Reading nanobody substitutions against a plasmid stabilization protein

The target is a plasmid stabilization protein from unclassified Candidatus Melainabacteria, possibly a single domain of it: MYQLNLLESPRKFLKKLSDKKLLLNLCHKIEELKYNPFPVGSKKLKDNLGYRLRTGDYRILYAVDKTIQIIEIYKIGHRRDVYR

The starting nanobody, numbered sequentially along its chain: DVQLVESGGGLVHPGGSLRLSCAASGRTGDIYRMGWFRQAPGKDREFVAAINWIFPFTYYADSVQGRFTISRDNDKNSVYLQMNSLKPEDTAVYYCAARLSEGLVPPSESDWYWGRGTQVTVSS

Backbone model:
């Protein structure tokens, strides 16, 4: 099981989110990564940018350090905004 | 490239404490994460603790959680491992290690840089 940490940007994103159903879905998807860092809907990003997990119109950007079995979520956002 | 030099190893009785130090030089501006691994005779090298450089999150192996504390001093480009409540099974060569990244994106597939190691022996 991987240790998982949210970096500053995704923590701020989740704190500002008022849609409770969306918040619970995002948190559930994030927790799932601890047990399977490459679930259905994941994709490796180019240029050593790690991975993204898609859920609806939202994207969770994360890196996996297999050597020490950690996951760091470094960005969360709407697909229109997350890559800028 | 980055160079890593460990110090602080030694012999200690069970229940005792030691503090390991690791100084980095070279490409220190690109350090994303530093940490400690250990290797006991006849065993594979195993993770002990790690700390992120910019956002100082810490990570610990289950076997050392609550007993060991990793910390950093950015001014000295150094990382430390405070080891308390030492047990004979903590006996190993302890290696400092670092991962580099360009920018703020966490590294996913870059190699670790390794120090030469320092011996820790916990014995009566």
């Amino acid at each position: 099981m991987y240790q998982l940490n949210l970096l500053e940007s995704p923590r701020k994103f989740l704190k500002k989110l008022s849609d409770k159903k969306l918040l619970l879905n995002l948190c559930h998807k994030i927790e799932e990564l601890k047990y399977n860092p490459f679930p259905v809907g994941s994709k490796k990003l180019k240029d050593n940018l790690g991975y993204r997990l898609r859920t609806g119109d939202y994207r969770i950007l994360y890196a996996v350090d297999k050597t020490i079995q950690i996951i760091e979520i470094y960005k969360i956002g709407h697909r229109r905004d997350v890559y800028r | 490239d980055v160079q890593l030099v460990e110090s602080g190893g030694g012999l200690v009785h069970p229940g005792g404490s030691l503090r390991l130090s690791c100084a980095a030089s070279g490409r220190t501006g690109d350090i994303y994460r530093m940490g400690w691994f250990r290797q006991a005779p006849g065993k594979d090298r195993e993770f002990v603790a790690a700390i992120n450089w910019i956002f100082p999150f810490t990570y610990y192996a289950d076997s050392v959680q609550g007993r060991f504390t990793i910390s950093r001093d950015n001014d000295k480009n150094s990382v430390y491992l405070q080891m308390n409540s030492l047990k004979p099974e903590d006996t190993a060569v302890y290696y400092c290690a670092a991962r580099l990244s360009e920018g703020l994106v966490p590294p996913s597939e870059s190699d670790w840089y390794w120090g030469r190691g320092t011996q820790v022996t916990v014995s009566s």

All structures and binding outcomes here are in silico predictions, and none has been measured.

What happens when the binder takes Y32→N + R99→Y? The mutant falls far behind the starting design in the prediction and cannot be placed reliably on the target. Y32 in CDR1 had hydrogen-bonded to target E72, and R99 in CDR3 had formed a salt bridge with target D65. Asparagine has less reach and tyrosine no positive charge, so either could be responsible.

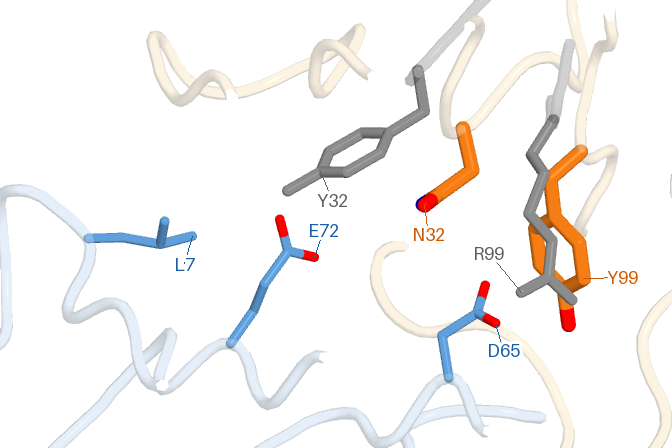
Y32→N + R99→Y near target L7, D65 and E72, with old side chains in gray, new ones in orange and target residues in blue. Only one of the repeated predictions is pictured each time, with dashes for its possible hydrogen bonds; only those that persist from model to model count as bonds in the text.

How about P107→I in CDR3? It performs about the same in silico. Proline only grazes target A63 and V64, whereas isoleucine rests against N48. Binder E109 gains a hydrogen bond to target Y51 while binder W112 loses one to target T67, so the changes may cancel. The starting design remains the current lead.

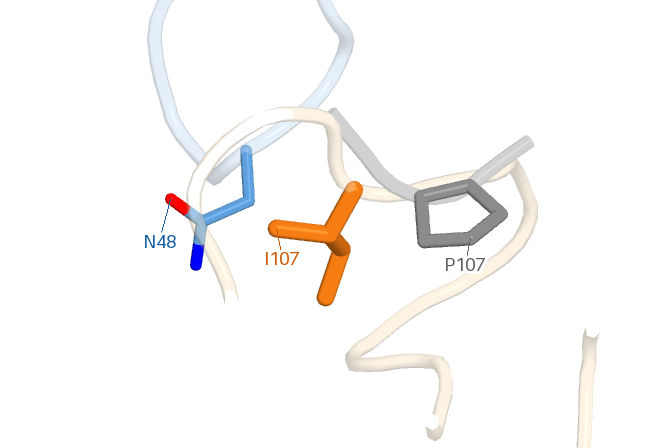
P107→I beside target N48.

What does A50→L do in CDR2? It underperforms in silico, leaving the binding position uncertain. The alanine lies just within reach of target I68, and leucine may be too bulky for that space.

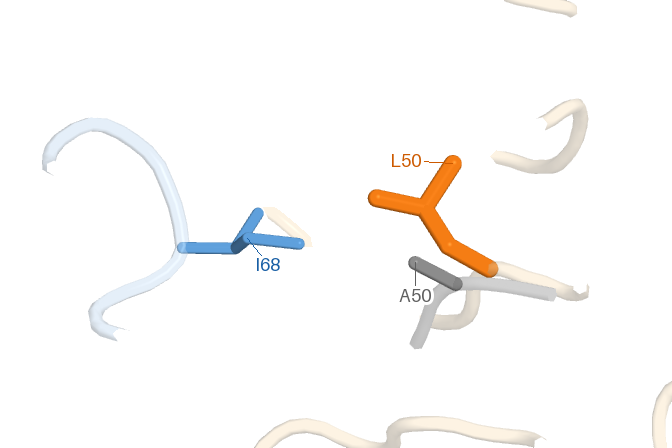
A50→L beside target I68.

Where does S108→D land? It comes out roughly level in the prediction and is not kept. This CDR3 serine hydrogen-bonds to the backbone of target V64. Aspartate instead makes a salt bridge with target K44 and a hydrogen bond to Y51, but binder P106 loses its packing against target A63, E72 and Y74. An attractive charge pair apparently can be offset next door.

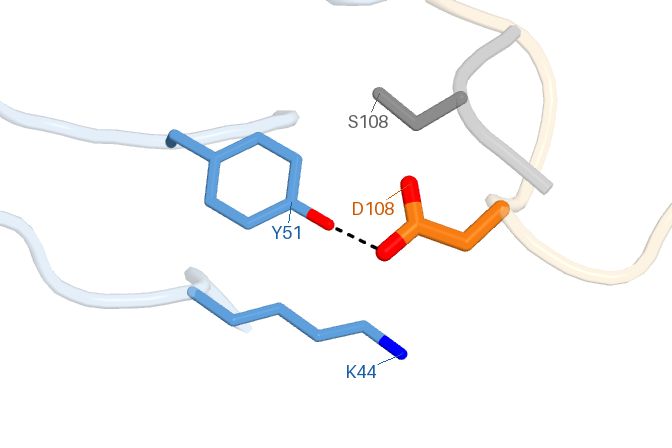
S108→D with target K44 and Y51, the old binder overlaid on the new pose.

What would you expect from R33→G + Y59→V? The pair underperforms heavily in silico, with no dependable model of the complex. R33 in CDR1 had formed salt bridges with target D65 and E72, while Y59 in CDR2 had hydrogen-bonded to target N5 and E72 and lain against I70. Losing the arginine's charge is a plausible cause, but the substitutions cannot be separated.

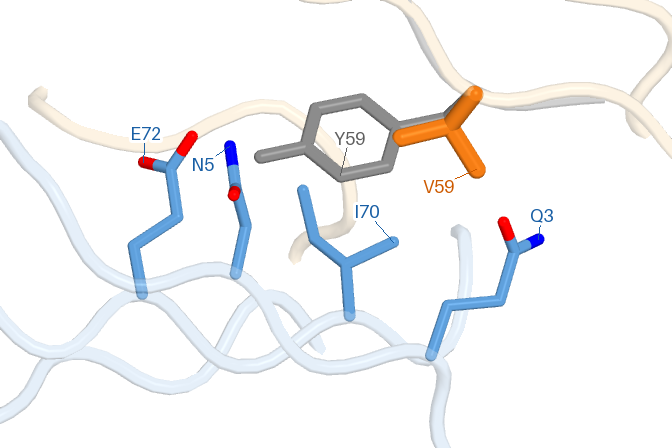
Y59→V near target Q3, N5, I70 and E72, overlaid on the earlier design's pose.

And P106→H + W112→K, both in CDR3? This mutant comes out far behind in the prediction, without a trustworthy pose. P106 had nestled against target A63, E72 and Y74, and W112 had covered target T67 and I68, hydrogen-bonding to T67. More polar replacements may spoil either patch.

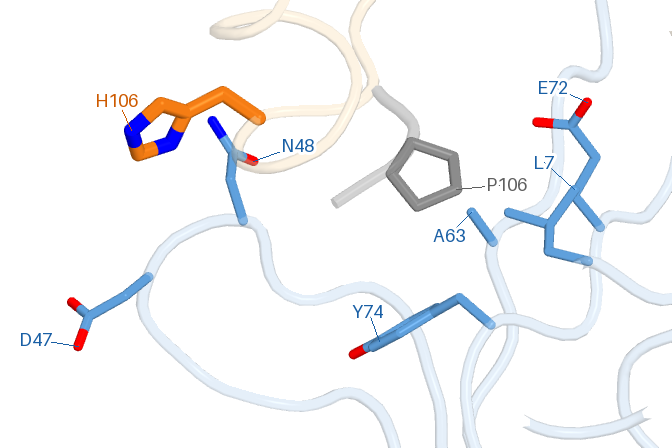
P106→H near target A63, E72 and Y74, overlaid on the earlier design's pose.

What does adding a hydroxyl with F55→Y do? The mutant outperforms the starting design in silico and becomes the current lead. In CDR2, phenylalanine brushes target E8 and tyrosine brushes L7. Such faint contacts do not explain the gain.

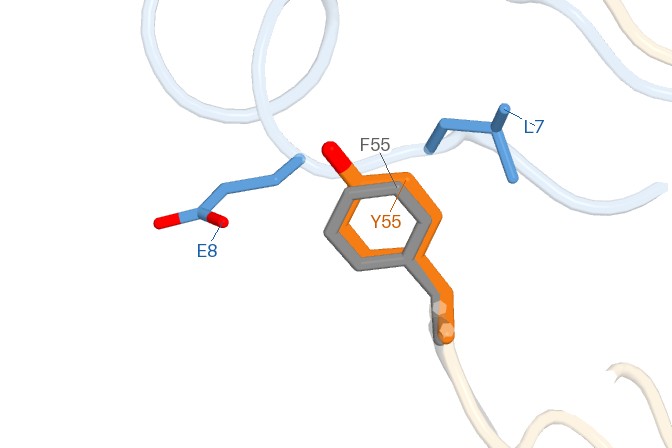
F55→Y beside target L7 and E8.

How does V105→G fare in CDR3? It comes out behind the current lead in the prediction. Valine sits against target L49 and Y74, whereas glycine only skims N48 and L49. Removing the side chain probably costs hydrophobic contact and may loosen the loop.

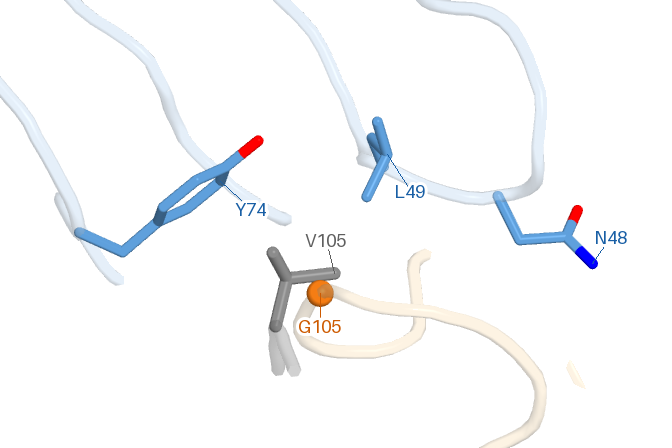
V105→G near target N48, L49 and Y74.

What about its neighbor, with P106→S? This mutant underperforms in silico. Proline's contacts with target A63, E72 and Y74 disappear, and serine finds no lasting partner. The ring seems to supply nonpolar surface, and perhaps a useful backbone shape, that serine cannot.

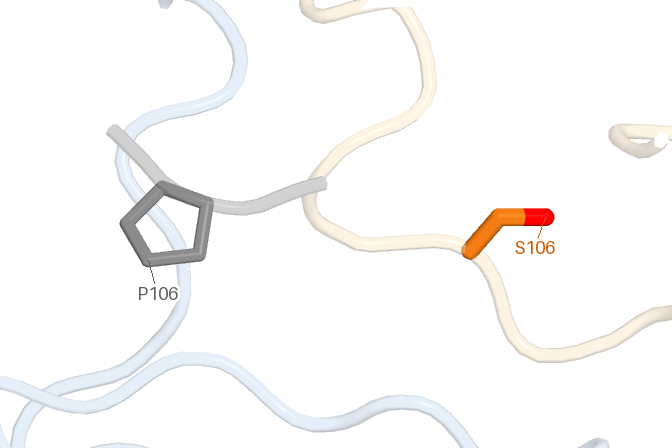
P106→S, the old binder overlaid on the new pose, with no target residue close enough to draw.

Where does Y59→I + L104→K take us? It comes out ahead in the prediction, and both substitutions enter the current lead. Isoleucine gives up tyrosine's contacts with target N5 and E72, including the E72 hydrogen bond, but still lies against Q3 and I70. Binder R33 now reaches target I68, and binder F57 reaches target I70. Position 104 in CDR3 has no consistent target contact before or after. Closer nonpolar packing could explain the gain, though this pair cannot assign the credit.

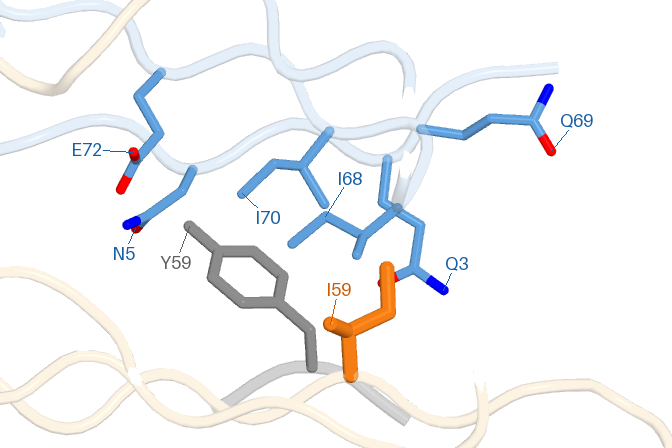
Y59→I among target Q3, N5, I68, I70 and E72.

What follows from E109→G in CDR3? It outperforms the current lead in silico and takes its place. Glutamate had a salt bridge with target K44 and a hydrogen bond to Y51. Glycine instead makes a backbone-to-backbone hydrogen bond with target V64. Its flexibility may let the loop meet that strand, which could be worth more than a salt bridge competing with water.

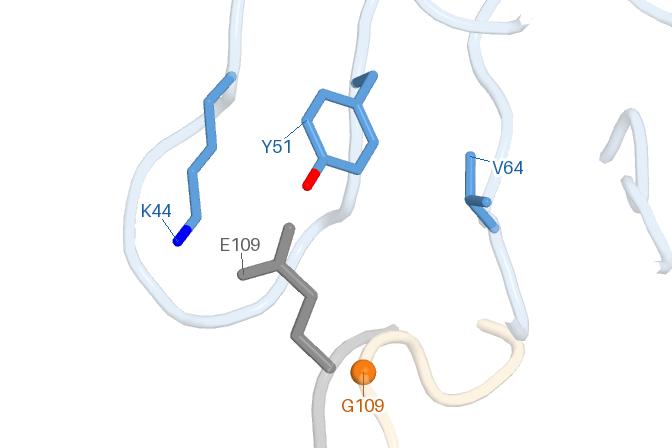
E109→G with target K44, Y51 and V64.

How does I59→Y + P107→T compare? It underperforms by a wide margin in silico. Tyrosine hydrogen-bonds to target N5 and E72 but lacks isoleucine's contact with I68, and threonine leans on target N48. Binder R33 and F57 lose their contacts with target I68 and I70, respectively. The added hydrogen bonds do not rescue the pair, and either substitution could be at fault.

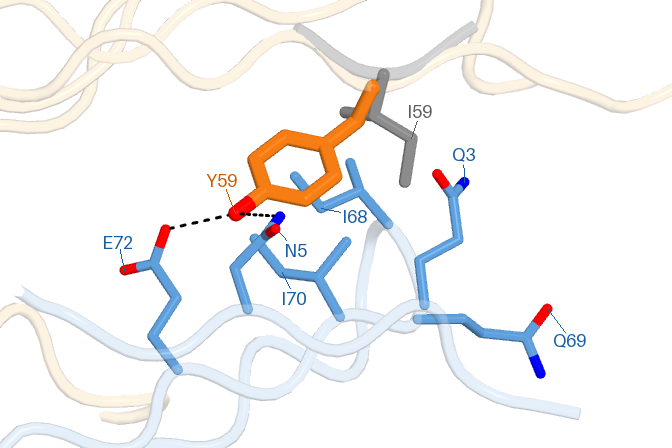
I59→Y among target Q3, N5, I68, I70 and E72.

What if the pair is F57→S + I59→Y? It comes out behind in the prediction. In CDR2, F57 had lain across target N5 and I70, while serine scarcely reaches N5. Tyrosine again bonds to N5 and misses I68, and binder N52 loses its hydrogen bond to target E72. Thinner nonpolar coverage is a possible cause, with neither substitution singled out.

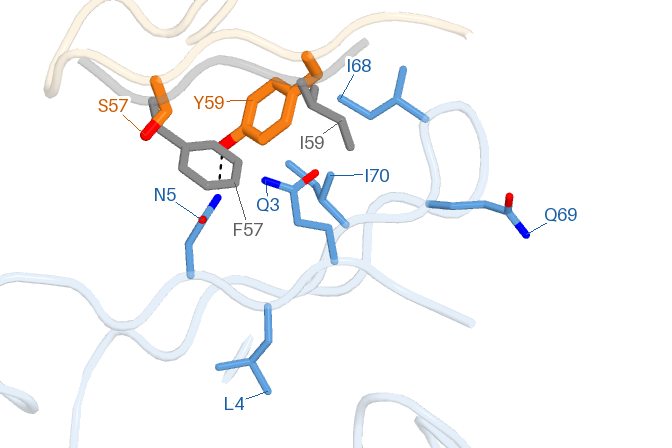
F57→S + I59→Y near target Q3, N5, I68 and I70.

So what does I59→Y do alone? It underperforms in silico. Tyrosine bonds to target N5 and touches I70, but isoleucine's contacts with Q3 and I68 vanish, and binder F57 shifts from target I70 to L7. The compact aliphatic side chain appears to fit better here. Since this substitution suffices for a loss, the previous mutant says little about F57→S.

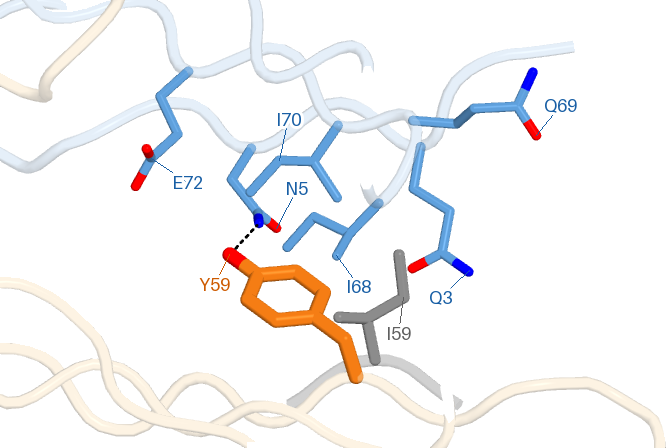
I59→Y alone, among target Q3, N5, I68, I70 and E72.

And P107→T alone? It lands far behind in the prediction. Neither residue makes more than glancing contact, yet binder V105 leaves target L49 and binder G109 loses its backbone bond to target V64. Proline may hold the loop in shape for its neighbors. Isoleucine was tolerated here before G109 arrived, so that need may depend on the surrounding sequence or the particular replacement.

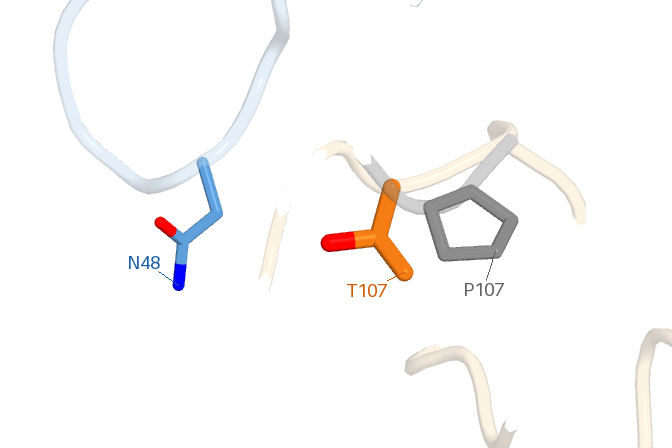
P107→T beside target N48.

What comes of R99→K + S108→D? The mutant underperforms severely in silico, and its placement is unreliable. The substitutions alter the side chains that engaged target D65 and the V64 backbone. Aspartate at 108 was neutral in the starting design, but the loop has since changed, so neither substitution can be cleared.

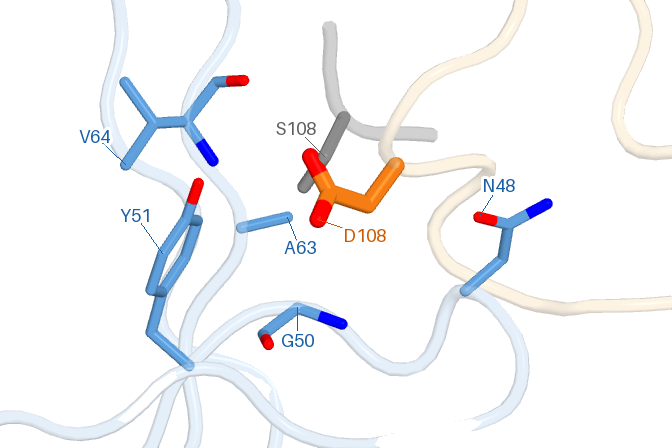
S108→D near target N48, Y51, A63 and V64.

How does one aromatic compare with another in W112→Y? Tyrosine comes out far behind in the prediction. Tryptophan hydrogen-bonds to target T67 and rests against I68. Tyrosine still touches T67, but bonds to D65 and leaves I68. The larger indole seems better shaped for this target loop.

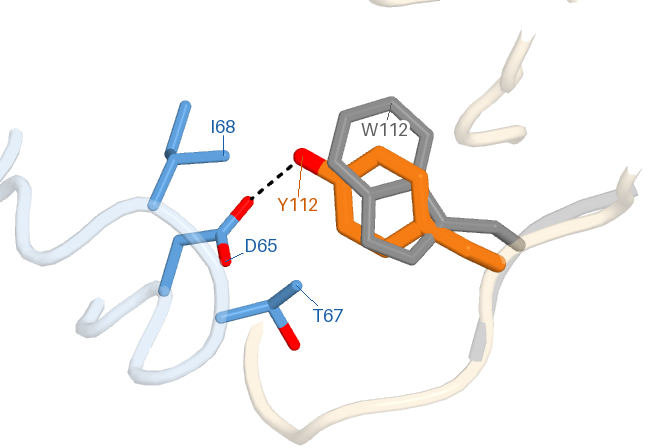
W112→Y with target D65, T67 and I68.

What does R99→K do by itself? It underperforms in silico, although lysine retains the salt bridge with target D65. Binder I59 loses contact with target Q3 and I70, and binder G109 loses its bond to target V64. Arginine's broad guanidinium group may fix the binding geometry in a way that charge alone does not.

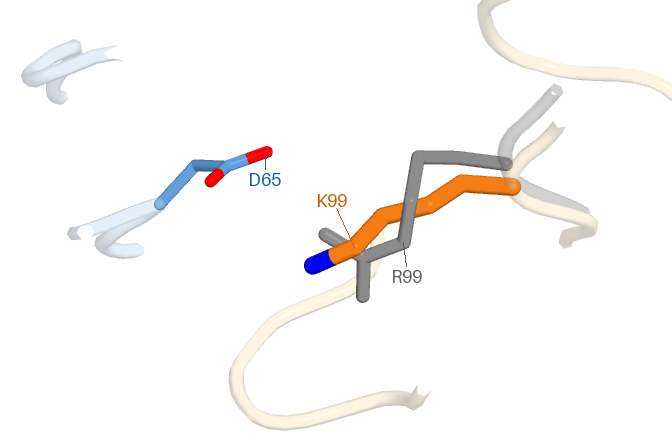
R99→K beside target D65.

The best design overall therefore carries F55→Y + Y59→I + L104→K + E109→G. It comes out far ahead of the start in the prediction, with a moderately confident modelled interface.

Its sequence is: DVQLVESGGGLVHPGGSLRLSCAASGRTGDIYRMGWFRQAPGKDREFVAAINWIYPFTIYADSVQGRFTISRDNDKNSVYLQMNSLKPEDTAVYYCAARLSEGKVPPSGSDWYWGRGTQVTVSS

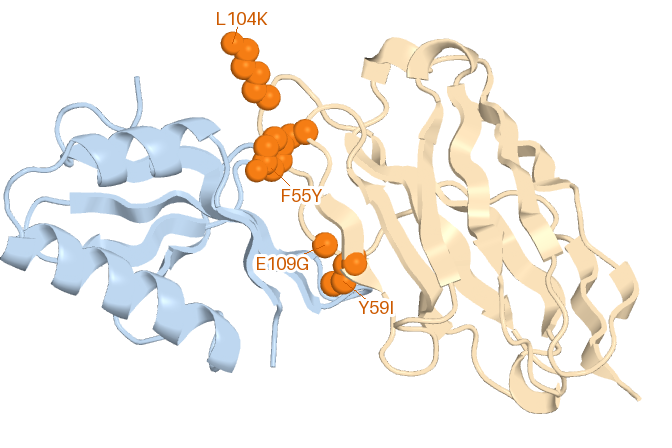
The final complex, with the target in pale blue, the binder in pale orange and side chains that differ from the start as orange spheres.

What, then, does this target want? The predictions favor arginines at binder positions 33 and 99 facing target D65, with binder R33, Y32 and N52 also engaging target E72, though only R99 was varied alone. They favor nonpolar coverage of target I68 and I70, supplied by binder F47, F57, I59 and W112, with the tryptophan also bonding to target T67. Tyrosine is preferred at binder position 55 for unclear reasons, and K104 has no demonstrated role.

In CDR3, the predictions favor compact nonpolar V105 and P106 against the surface around target Y74, proline at 107, and S108 and G109 hydrogen-bonding to the target's V64 backbone. They disfavor leucine at binder position 50, glycine at 105, serine at 106 and threonine at 107, along with the seemingly conservative R99→K and W112→Y. An extra side-chain hydrogen bond or salt bridge is not expected to strengthen binding here if it costs packing or backbone pairing.